The target is the transcription regulator PadR N-terminal domain-containing protein from Ignavibacteria.

Target sequence: MKFLSRKEELILLTIWKLKNNAYGVTIREQIADSTGKYWSIGAVYDVLDRLVSKGYLYAESSQPTAERGGKSKRFYFLTKKGHNLLLEIKSLEESMWADLPSPLLKKS

Starting antibody Fv, numbered sequentially along each chain: VH: EVQLVESGGGLVQPGGSLRLSCAASGYTFSKYEIHWVRQAPGKGLEWIGGIDIIEDYSIFSPKFKGRFTISADTSKNTAYLQMNSLRAEDTAVYYCARLGYGSYFDYWGQGTLVTVSS VL: DIQMTQSPSSLSASVGDRVTITCRASSSNIFADYHWYQQKPGKAPKLLIYSASTLQSGVPSRFSGSRSGTDFTLTISSLQPEDFATYYCQQDGRRLTFGQGTKVEIK

Predicted complex (target, then binder):
């Protein structure tokens, strides 16, 4: 099992939320809605390219439609490998959060 | 060497229109957003908006939505700010700036002055 | 919307003084970050510090940045004559907004 960076995990979860409508604009808008942070489009594409290279995403171009102003878009999808990795990370995190004792907070 | 150069500023009457240009060089134009920031005389910096060049998609501060548009021409490595229905309070130096991947403005042009005077 | 309030609006200090400028966000956002710019009269702004505390290349080490909750601080450990300028903070939440600025005057 490989660990993801926080940015990589957020992008994978964002693409999962968007189903078949995940491309640069919609990905950035969904991240902003979920986190309240402006991601530059350069940062979004850097993470997308890494995740495609690692086999967690694949990309397909779509034919232009009037709805998208007649331009083709590069759509991103989770692979089985990417989906399974997210489920494994979630399971690990649930285990680590379980049964936490009261914290010992000595210094502010 | 990254360079941004604004042009197209000048004197315009209230109600008029003006298009500013931001010529970019020294980097791959489509990989970075170009944003516009203005500064009225003696005042602070005010973010107007920016453009994602790959997606041809613009975002704006709500104050400017509807009167200003941003576009880009990738064949000329140039971004544009189209300003319509100009008012005296739009008098400012207008900067273009490149948005770095961490959402900070790493390179700025020298600015171009727009004066809206009746 | 997150508002950025800079203080002080201006200050006057002697060469060698430690100068502190604070920028305060109206609400917390753990994902947002904060950046600092220097602007000299008649010049474009120049990036000093990004991501709260990382110095931009070529910026002297007397400049530093920190954050504590919603408070973001720019410090000049020993003010130099060339540090006469106005300083702006910028946040990168949903909107890219600037503080009102702090003018630093050298006595």
């Amino acid at each position: 099992m490989k660990f993801l960076s926080r940015k990589e995990e957020l992008i994978l979860l964002t693409i999962w939320k968007l189903k078949n409508n995940a491309y640069g604009v919609t990905i950035r808008e969904q991240i902003a809605d979920s986190t309240g942070k402006y991601w530059s489009i350069g940062a979004v594409y850097d993470v997308l390219d890494r995740l495609v290279s690692k086999g967690y995403l694949y990309a397909e171009s779509s034919q232009p439609t009037a709805e998208r102003g007649g331009k083709s878009k590069r759509f991103y999808f989770l692979t089985k490998k990417g989906h399974n990795l997210l489920l494994e990370i979630k399971s690990l995190e649930e285990s680590m959060w379980a049964d936490l004792p009261s914290p010992l907070l000595k210094k502010s | 060497e990254v360079q941004l150069v604004e042009s197209g500023g000048g004197l315009v009457q209230p109600g008029g229109s003006l298009r500013l240009s931001c010529a970019a060089s020294g980097y791959t134009f489509s990989k970075y957003e170009i944003h516009w920031v203005r500064q009225a005389p003696g005042k602070g910096l005010e973010w107007i908006g920016g453009i994602d060049i790959i997606e041809d998609y613009s975002i704006f501060s709500p104050k400017f939505k509807g009167r200003f548009t941003i576009s880009a021409d990738t064949s000329k490595n140039t971004a544009y700010l189209q300003m319509n229905s100009l008012r005296a309070e739009d008098t400012a130096v207008y900067y273009c700036a490149r948005l770095g991947y961490g959402s900070y403005f790493d390179y700025w042009g020298q600015g171009t002055l727009v004066t809206v005077s009746s | 919307d997150i508002q950025m309030t800079q203080s002080p609006s201006s200050l006057s200090a002697s060469v060698g003084d430690r100068v502190t400028i604070t920028c305060r966000a109206s609400s917390s956002n753990i994902f947002a970050d904060y950046h600092w710019y220097q602007q000299k009269p008649g010049k474009a702004p120049k990036l000093l510090i990004y991501s709260a505390s990382t110095l931009q290349s070529g910026v002297p080490s007397r400049f530093s940045g920190s954050r504590s909750g919603t408070d973001f601080t720019l410090t000049i450990s020993s003010l130099q004559p060339e540090d006469f300028a106005t300083y702006y903070c910028q946040q990168d939440g949903r909107r890219l907004t600037f503080g009102q600025g702090t003018k630093v005057e050298i006595k």

All structures and binding effects here are computed estimates that experiments would need to confirm.

## Light-chain F31I

Light-chain Phe31, in CDR-L1, rests against the target's Thr35 and Lys37. Does F31I favour or disfavour binding?

It is predicted to favour binding, and this mutant becomes the reference. Ile31 touches the target's Lys37 but not Thr35 in this model. Light-chain Asn29 also loses its hydrogen bond to the target's Thr35 backbone, and heavy-chain Tyr101 leaves the target's Ala43. These losses do not explain the gain, though a smaller side chain may fit more easily.

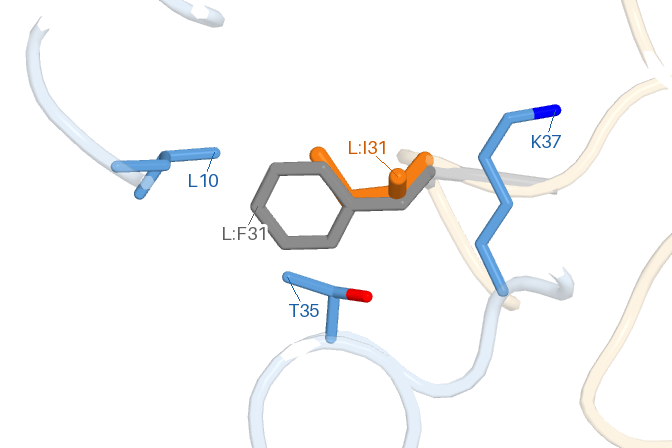
Light-chain F31I, with the old side chain in gray, the new one in orange, and the target's Leu10, Thr35 and Lys37 in blue. The close-ups each come from a single predicted structure, whose polar contacts are dashed; the text follows the consensus of the predictions, so the two can differ.

## Heavy-chain D56N

Heavy-chain Asp56, in CDR-H2, forms a salt bridge with Lys71 in a target loop. Which binds more strongly, the D56N mutant or the reference?

They look equivalent in the prediction, so Asp56 stays. Neutral Asn56 only grazes the target's Lys71, which suggests that the salt bridge contributes little.

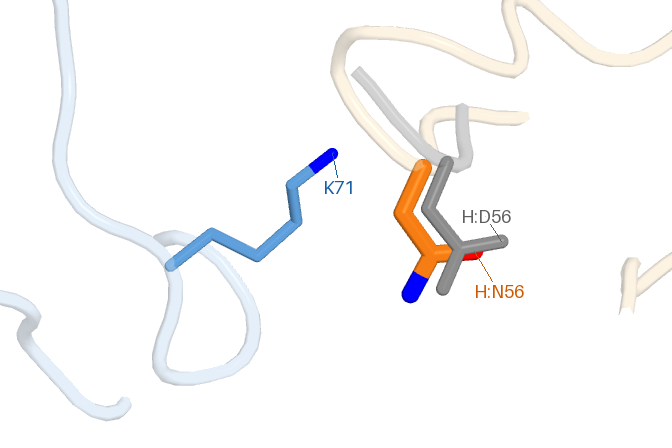
Heavy-chain D56N beside the target's Lys71.

## Heavy-chain G100Q

Heavy-chain Gly100, in CDR-H3, makes only glancing contact with the target's Ser40. Is binding up, down or flat after G100Q?

Predicted binding is sharply down, and Gly100 stays. The mutant has no reliable bound arrangement from which to read contacts. The loop may need glycine's small size or its backbone freedom.

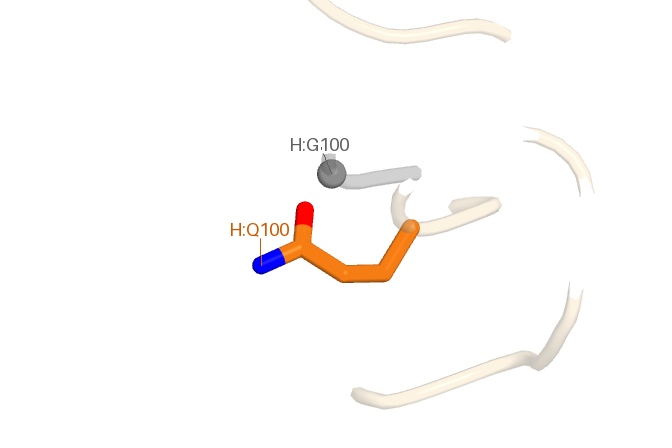
Heavy-chain G100Q, with no target residue near enough to draw.

## Light-chain L96I

Light-chain Leu96, in CDR-L3, lies against Tyr38 in a target loop. Does L96I compromise binding?

No, predicted binding is intact but about the same, so Leu96 is kept. Ile96 meets the same ring, and either hydrophobic isomer seems to serve. Hydrogen bonds appear from heavy-chain Asp52 to the target's Tyr45 and from light-chain Asn29 to the target's Thr35 backbone, while light-chain Arg94 loses its packing against the target's Gly36.

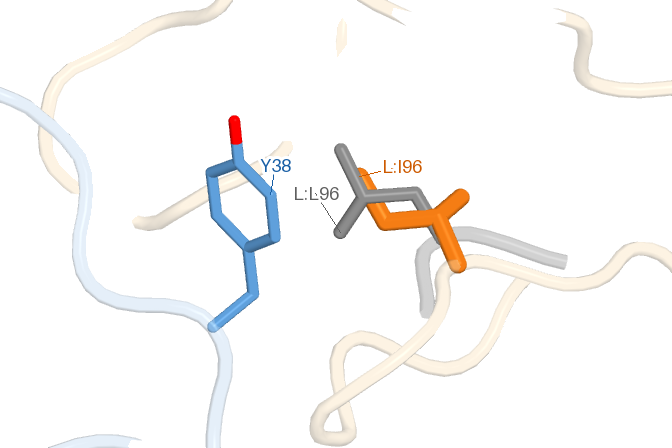
Light-chain L96I beside the target's Tyr38.

## Heavy-chain G100H

G100H puts an imidazole ring where heavy-chain Gly100 brushes the target's Ser40. Does it undermine what the reference does well?

Yes, severely, according to the prediction, and the reference stands. No dependable complex emerges. Histidine and glutamine differ in shape, so the likely trouble is what they share: more bulk and less backbone freedom than glycine.

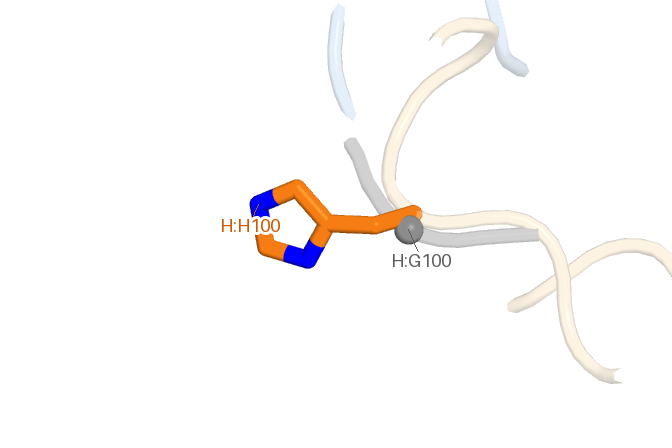
Heavy-chain G100H overlaid on the reference's pose, with no target residue near enough to draw.

## Heavy-chain E55Y

Heavy-chain Glu55, in CDR-H2, touches the target's Gly24 and Val25, hydrogen-bonds to its Tyr45 and forms a salt bridge with its Lys73. Does E55Y favour or disfavour binding?

The prediction favours it, making this mutant the new reference. Tyr55 nestles among the target's Tyr23, Val25, Tyr45 and Lys73 and hydrogen-bonds to the backbone of its Arg74. Heavy-chain Asp52 gains a hydrogen bond to the target's Tyr45, while heavy-chain Asp56 loses its salt bridge. A broad ring probably covers these aromatic and aliphatic surfaces better than a carboxylate does.

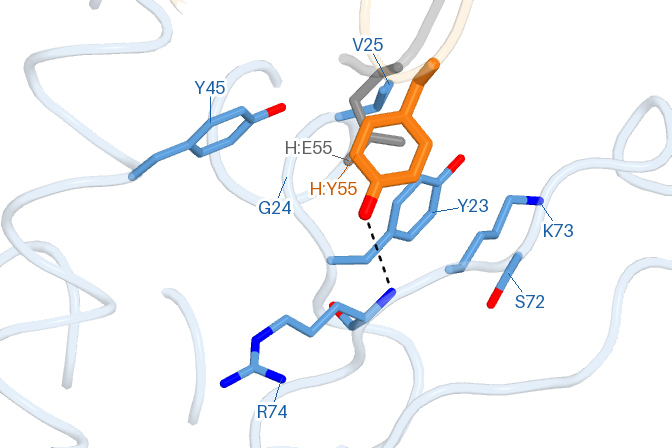
Heavy-chain E55Y among the target's Tyr23, Val25, Tyr45, Lys73 and Arg74.

## Heavy-chain L99A

Heavy-chain Leu99, in CDR-H3, presses against the target's Tyr38 and Ser40. How does the L99A mutant rank against the reference?

The reference is predicted to bind far more strongly and is retained. The mutant cannot be placed on the target with confidence. Alanine's methyl group is probably too short to replace leucine's hydrophobic packing.

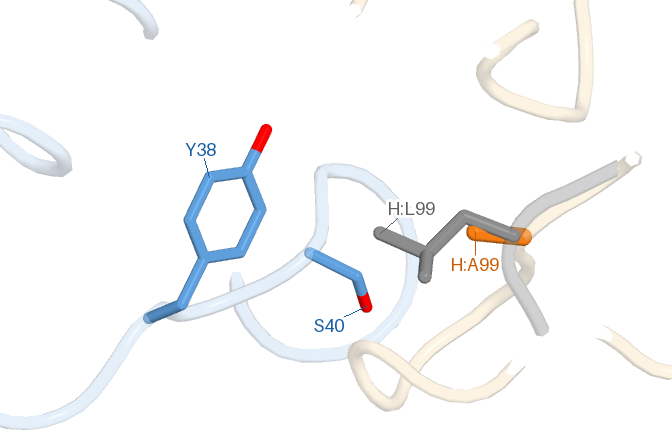
Heavy-chain L99A overlaid on the reference's pose, beside the target's Tyr38 and Ser40.

## Heavy-chain D52N

Heavy-chain Asp52, in CDR-H2, forms a salt bridge with the target's helical Arg28, touches its Ile41 and hydrogen-bonds to its Tyr45. Does binding go up, go down or stay flat with D52N?

It goes far down in the prediction, so Asp52 remains. Asn52 keeps only the contact with the target's Ile41, and heavy-chain Tyr55 loses its hold on the target's Tyr23 and Arg74. Asparagine is nearly the same size as aspartate, so the charge is probably what matters, unlike at heavy-chain position 56.

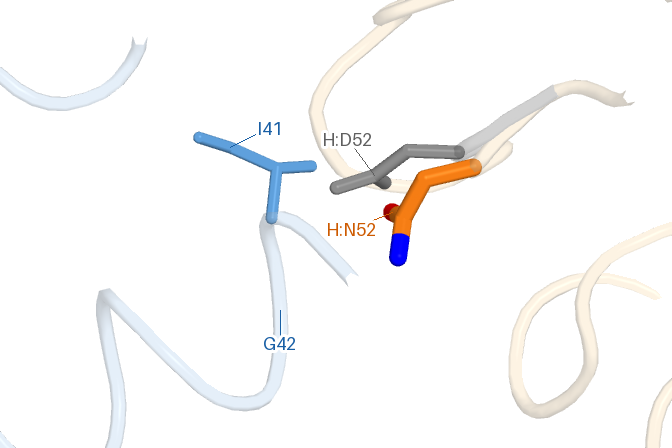
Heavy-chain D52N near the target's Ile41 and Gly42, with the reference overlaid on the mutant's pose.

## Heavy-chain L99D

L99D places a carboxylate where heavy-chain Leu99 meets the target's Tyr38 and Ser40. Is binding compromised?

Yes, predicted binding is badly compromised, and Leu99 stays. The model settles on no trustworthy complex. Like alanine, aspartate lacks leucine's hydrophobic bulk, and burying its charge would likely add a further cost.

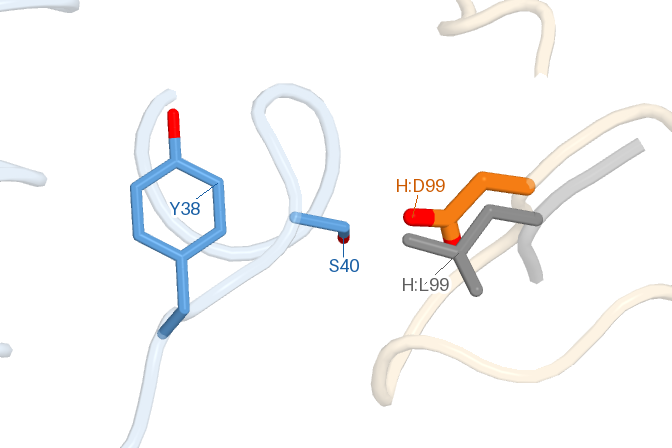
Heavy-chain L99D beside the target's Tyr38 and Ser40.

## Heavy-chain Y101R

Heavy-chain Tyr101, in CDR-H3, lies against the target's Gly42 and Asp46, and its backbone hydrogen-bonds to the target's Ser40. Does Y101R undermine the reference's hold?

Yes, it is predicted to weaken it, so Tyr101 is kept. Arg101 preserves the backbone bond and the contact with the target's Gly42, and forms a salt bridge with its Asp46. However, heavy-chain Asp52 loses its salt bridge to the target's Arg28. The new charge pair apparently does not make up for losing both that bridge and the ring.

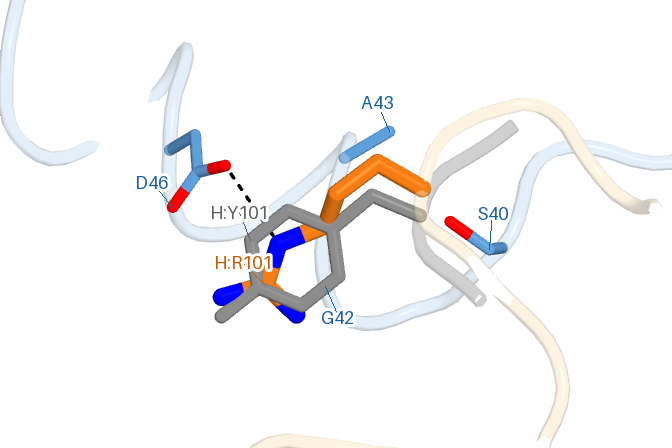
Heavy-chain Y101R near the target's Ser40, Gly42, Ala43 and Asp46.

## Heavy-chain G100F

G100F brings a hydrophobic ring to heavy-chain Gly100, at the edge of the target's Ser40. Does this favour or disfavour binding?

It strongly disfavours predicted binding, and the reference is unchanged. The bound arrangement is again uncertain. Polar and nonpolar replacements fare alike, pointing to space or loop geometry as the constraint, although only large side chains have been tried.

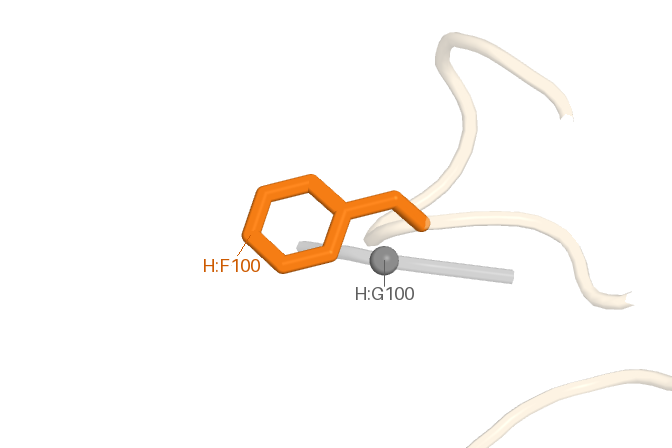
Heavy-chain G100F, with no target residue near enough to draw.

## Heavy-chain Y101M

Y101M puts a flexible, nonpolar side chain where heavy-chain Tyr101 covers the target's Gly42 and Asp46. Which binds more strongly, mutant or reference?

The reference does, by a wide predicted margin, and it is retained. Met101 keeps the backbone bond to the target's Ser40 and touches its Gly42, but not its Asp46. Heavy-chain Ser103 gains a hydrogen bond to the target's Ser40 backbone, and light-chain Asp33 a salt bridge to the target's Lys37, yet heavy-chain Asp52 loses its links to the target's Arg28 and Tyr45. Both replacements of heavy-chain Tyr101 break that Arg28 bridge, so the ring may help seat the antibody.

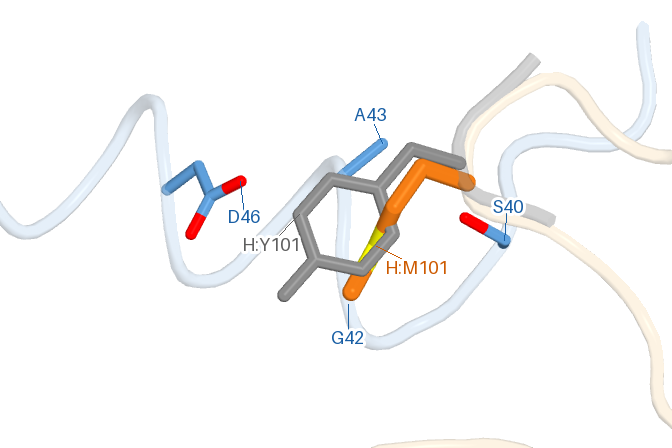
Heavy-chain Y101M near the target's Ser40, Gly42, Ala43 and Asp46.

## Heavy-chain E33L

Heavy-chain Glu33, in CDR-H1, forms a salt bridge with the target's Arg28. It also packs against the target's Tyr38 and Ile41, hydrogen-bonding to the former and to the backbone of the latter. Is binding up, down or flat after E33L?

The computed result is steeply down, and Glu33 stays. No credible bound structure is obtained. Leucine can supply neither the charge nor those hydrogen bonds, which probably leaves polar target groups without a partner.

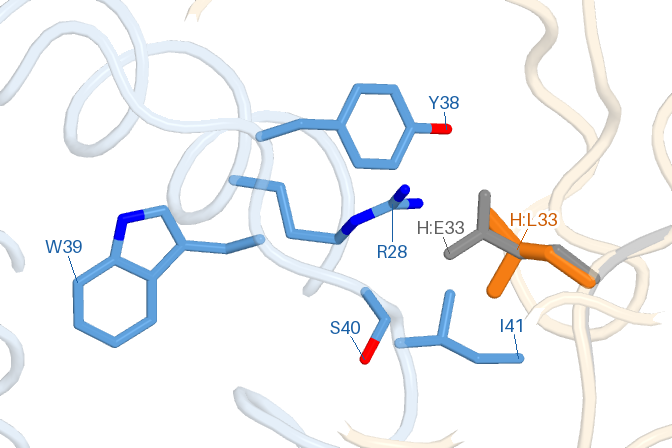
Heavy-chain E33L overlaid on the reference's pose, near the target's Arg28, Tyr38 and Ile41.

## Heavy-chain E33D with light-chain I31M and A32V

Heavy-chain Glu33 engages the target's Arg28, Tyr38 and Ile41. In CDR-L1, light-chain Ile31 touches the target's Thr35 and Lys37 in the current model, while light-chain Ala32 has no consistent contact. Do E33D, I31M and A32V together compromise binding?

No, they are predicted to strengthen it, and all three enter the reference. Heavy-chain Asp33 keeps the salt bridge and both interactions with the target's Ile41, but lets go of its Tyr38. Light-chain Met31 reaches the target's Leu10 and Thr35, and light-chain Val32 meets the target's Lys37. Light-chain Asn29 loses a hydrogen bond to the target's Gly36 backbone. Wider hydrophobic coverage with the acid preserved may explain the gain, but no single substitution can be credited.

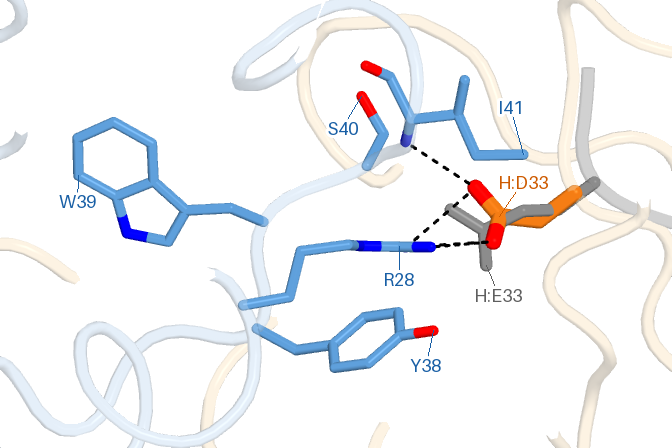
Heavy-chain E33D near the target's Arg28, Tyr38 and Ile41.

## Heavy-chain H35M and I54E with light-chain G93Y

Heavy-chain His35 (CDR-H1) rests on the target's Tyr38, and heavy-chain Ile54 (CDR-H2) on the target's Tyr45. Light-chain Gly93 (CDR-L3) hydrogen-bonds backbone to backbone with the target's Tyr38. Do H35M, I54E and G93Y undermine the reference?

Yes, predicted binding is weaker, and none is adopted. Heavy-chain Met35 and Glu54 keep their predecessors' partners, whereas light-chain Tyr93 loses the backbone bond and leans on the target's Gly36. That lost bond could be responsible, as could an acid replacing a hydrophobic contact; this mutant cannot separate the effects.

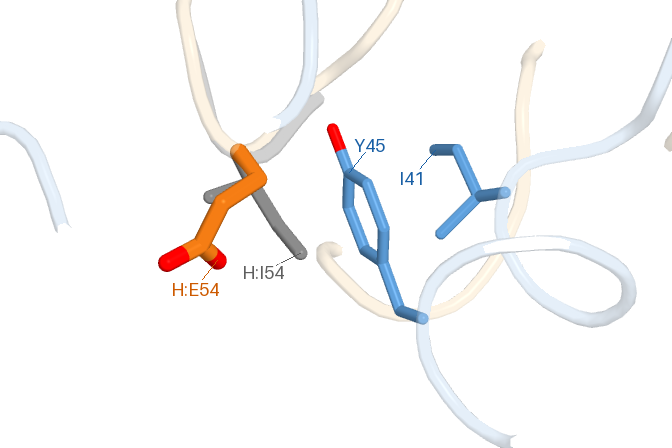
Heavy-chain I54E near the target's Ile41 and Tyr45.

## Heavy-chain Y32W and I59L with light-chain G93R

Heavy-chain Tyr32 (CDR-H1) skims the target's Ile41. Heavy-chain Ile59 (CDR-H2) packs against the target's Tyr38, whose backbone pairs with light-chain Gly93. Do Y32W, I59L and G93R favour or disfavour binding?

They heavily disfavour it in the prediction, and the reference stands. The mutant yields no reliable complex. Both mutants that replace light-chain Gly93 fare worse, which casts suspicion on bulk there, but neither isolates it.

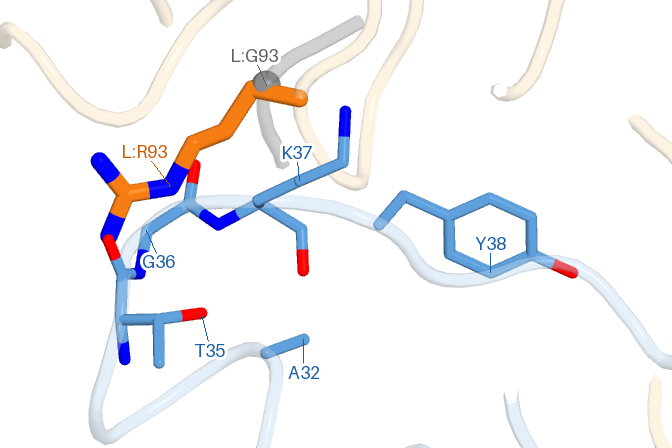
Light-chain G93R overlaid on the reference's pose, near the target's Gly36, Lys37 and Tyr38.

## The resulting design

The best design carries heavy-chain E33D and E55Y with light-chain F31M (by way of isoleucine) and A32V. It is predicted to bind far better than the starting antibody, with a confidently modelled interface.

Final sequence: VH: EVQLVESGGGLVQPGGSLRLSCAASGYTFSKYDIHWVRQAPGKGLEWIGGIDIIYDYSIFSPKFKGRFTISADTSKNTAYLQMNSLRAEDTAVYYCARLGYGSYFDYWGQGTLVTVSS VL: DIQMTQSPSSLSASVGDRVTITCRASSSNIMVDYHWYQQKPGKAPKLLIYSASTLQSGVPSRFSGSRSGTDFTLTISSLQPEDFATYYCQQDGRRLTFGQGTKVEIK

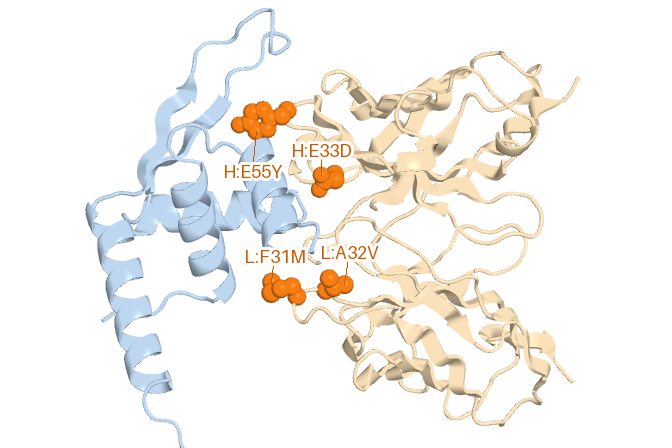
The final complex, with the target in pale blue, the antibody in pale orange, and side chains that differ from the start as orange spheres.

## What the target wants

The predictions favour acids at heavy-chain positions 33 and 52, facing the target's Arg28. Around the target's Tyr38 and Ser40, they favour hydrophobic bulk at heavy-chain Leu99, glycine at heavy-chain position 100, and leucine or isoleucine at light-chain position 96. The backbone pairing of light-chain Asp92, Gly93 and Arg94 with the target's Gly36 and Tyr38 looks worth preserving, as do the salt bridges from those charged residues to the target's Lys37 and Asp33.

Tyrosine is preferred at heavy-chain position 55, among the target's Tyr23, Val25, Tyr45 and Lys73, and at heavy-chain position 101, over the target's Gly42. Non-aromatic hydrophobic side chains at light-chain positions 31 and 32 appear to suit the target's Leu10, Thr35 and Lys37.

The predictions argue against neutralising either acid facing the target's Arg28, shrinking or charging heavy-chain Leu99, putting large side chains at heavy-chain Gly100, or trading heavy-chain Tyr101 for a flexible side chain. Nor do they reward every salt bridge: those to the target's Lys71 and Lys73 seem dispensable, and one to its Asp46 does not pay for what is lost.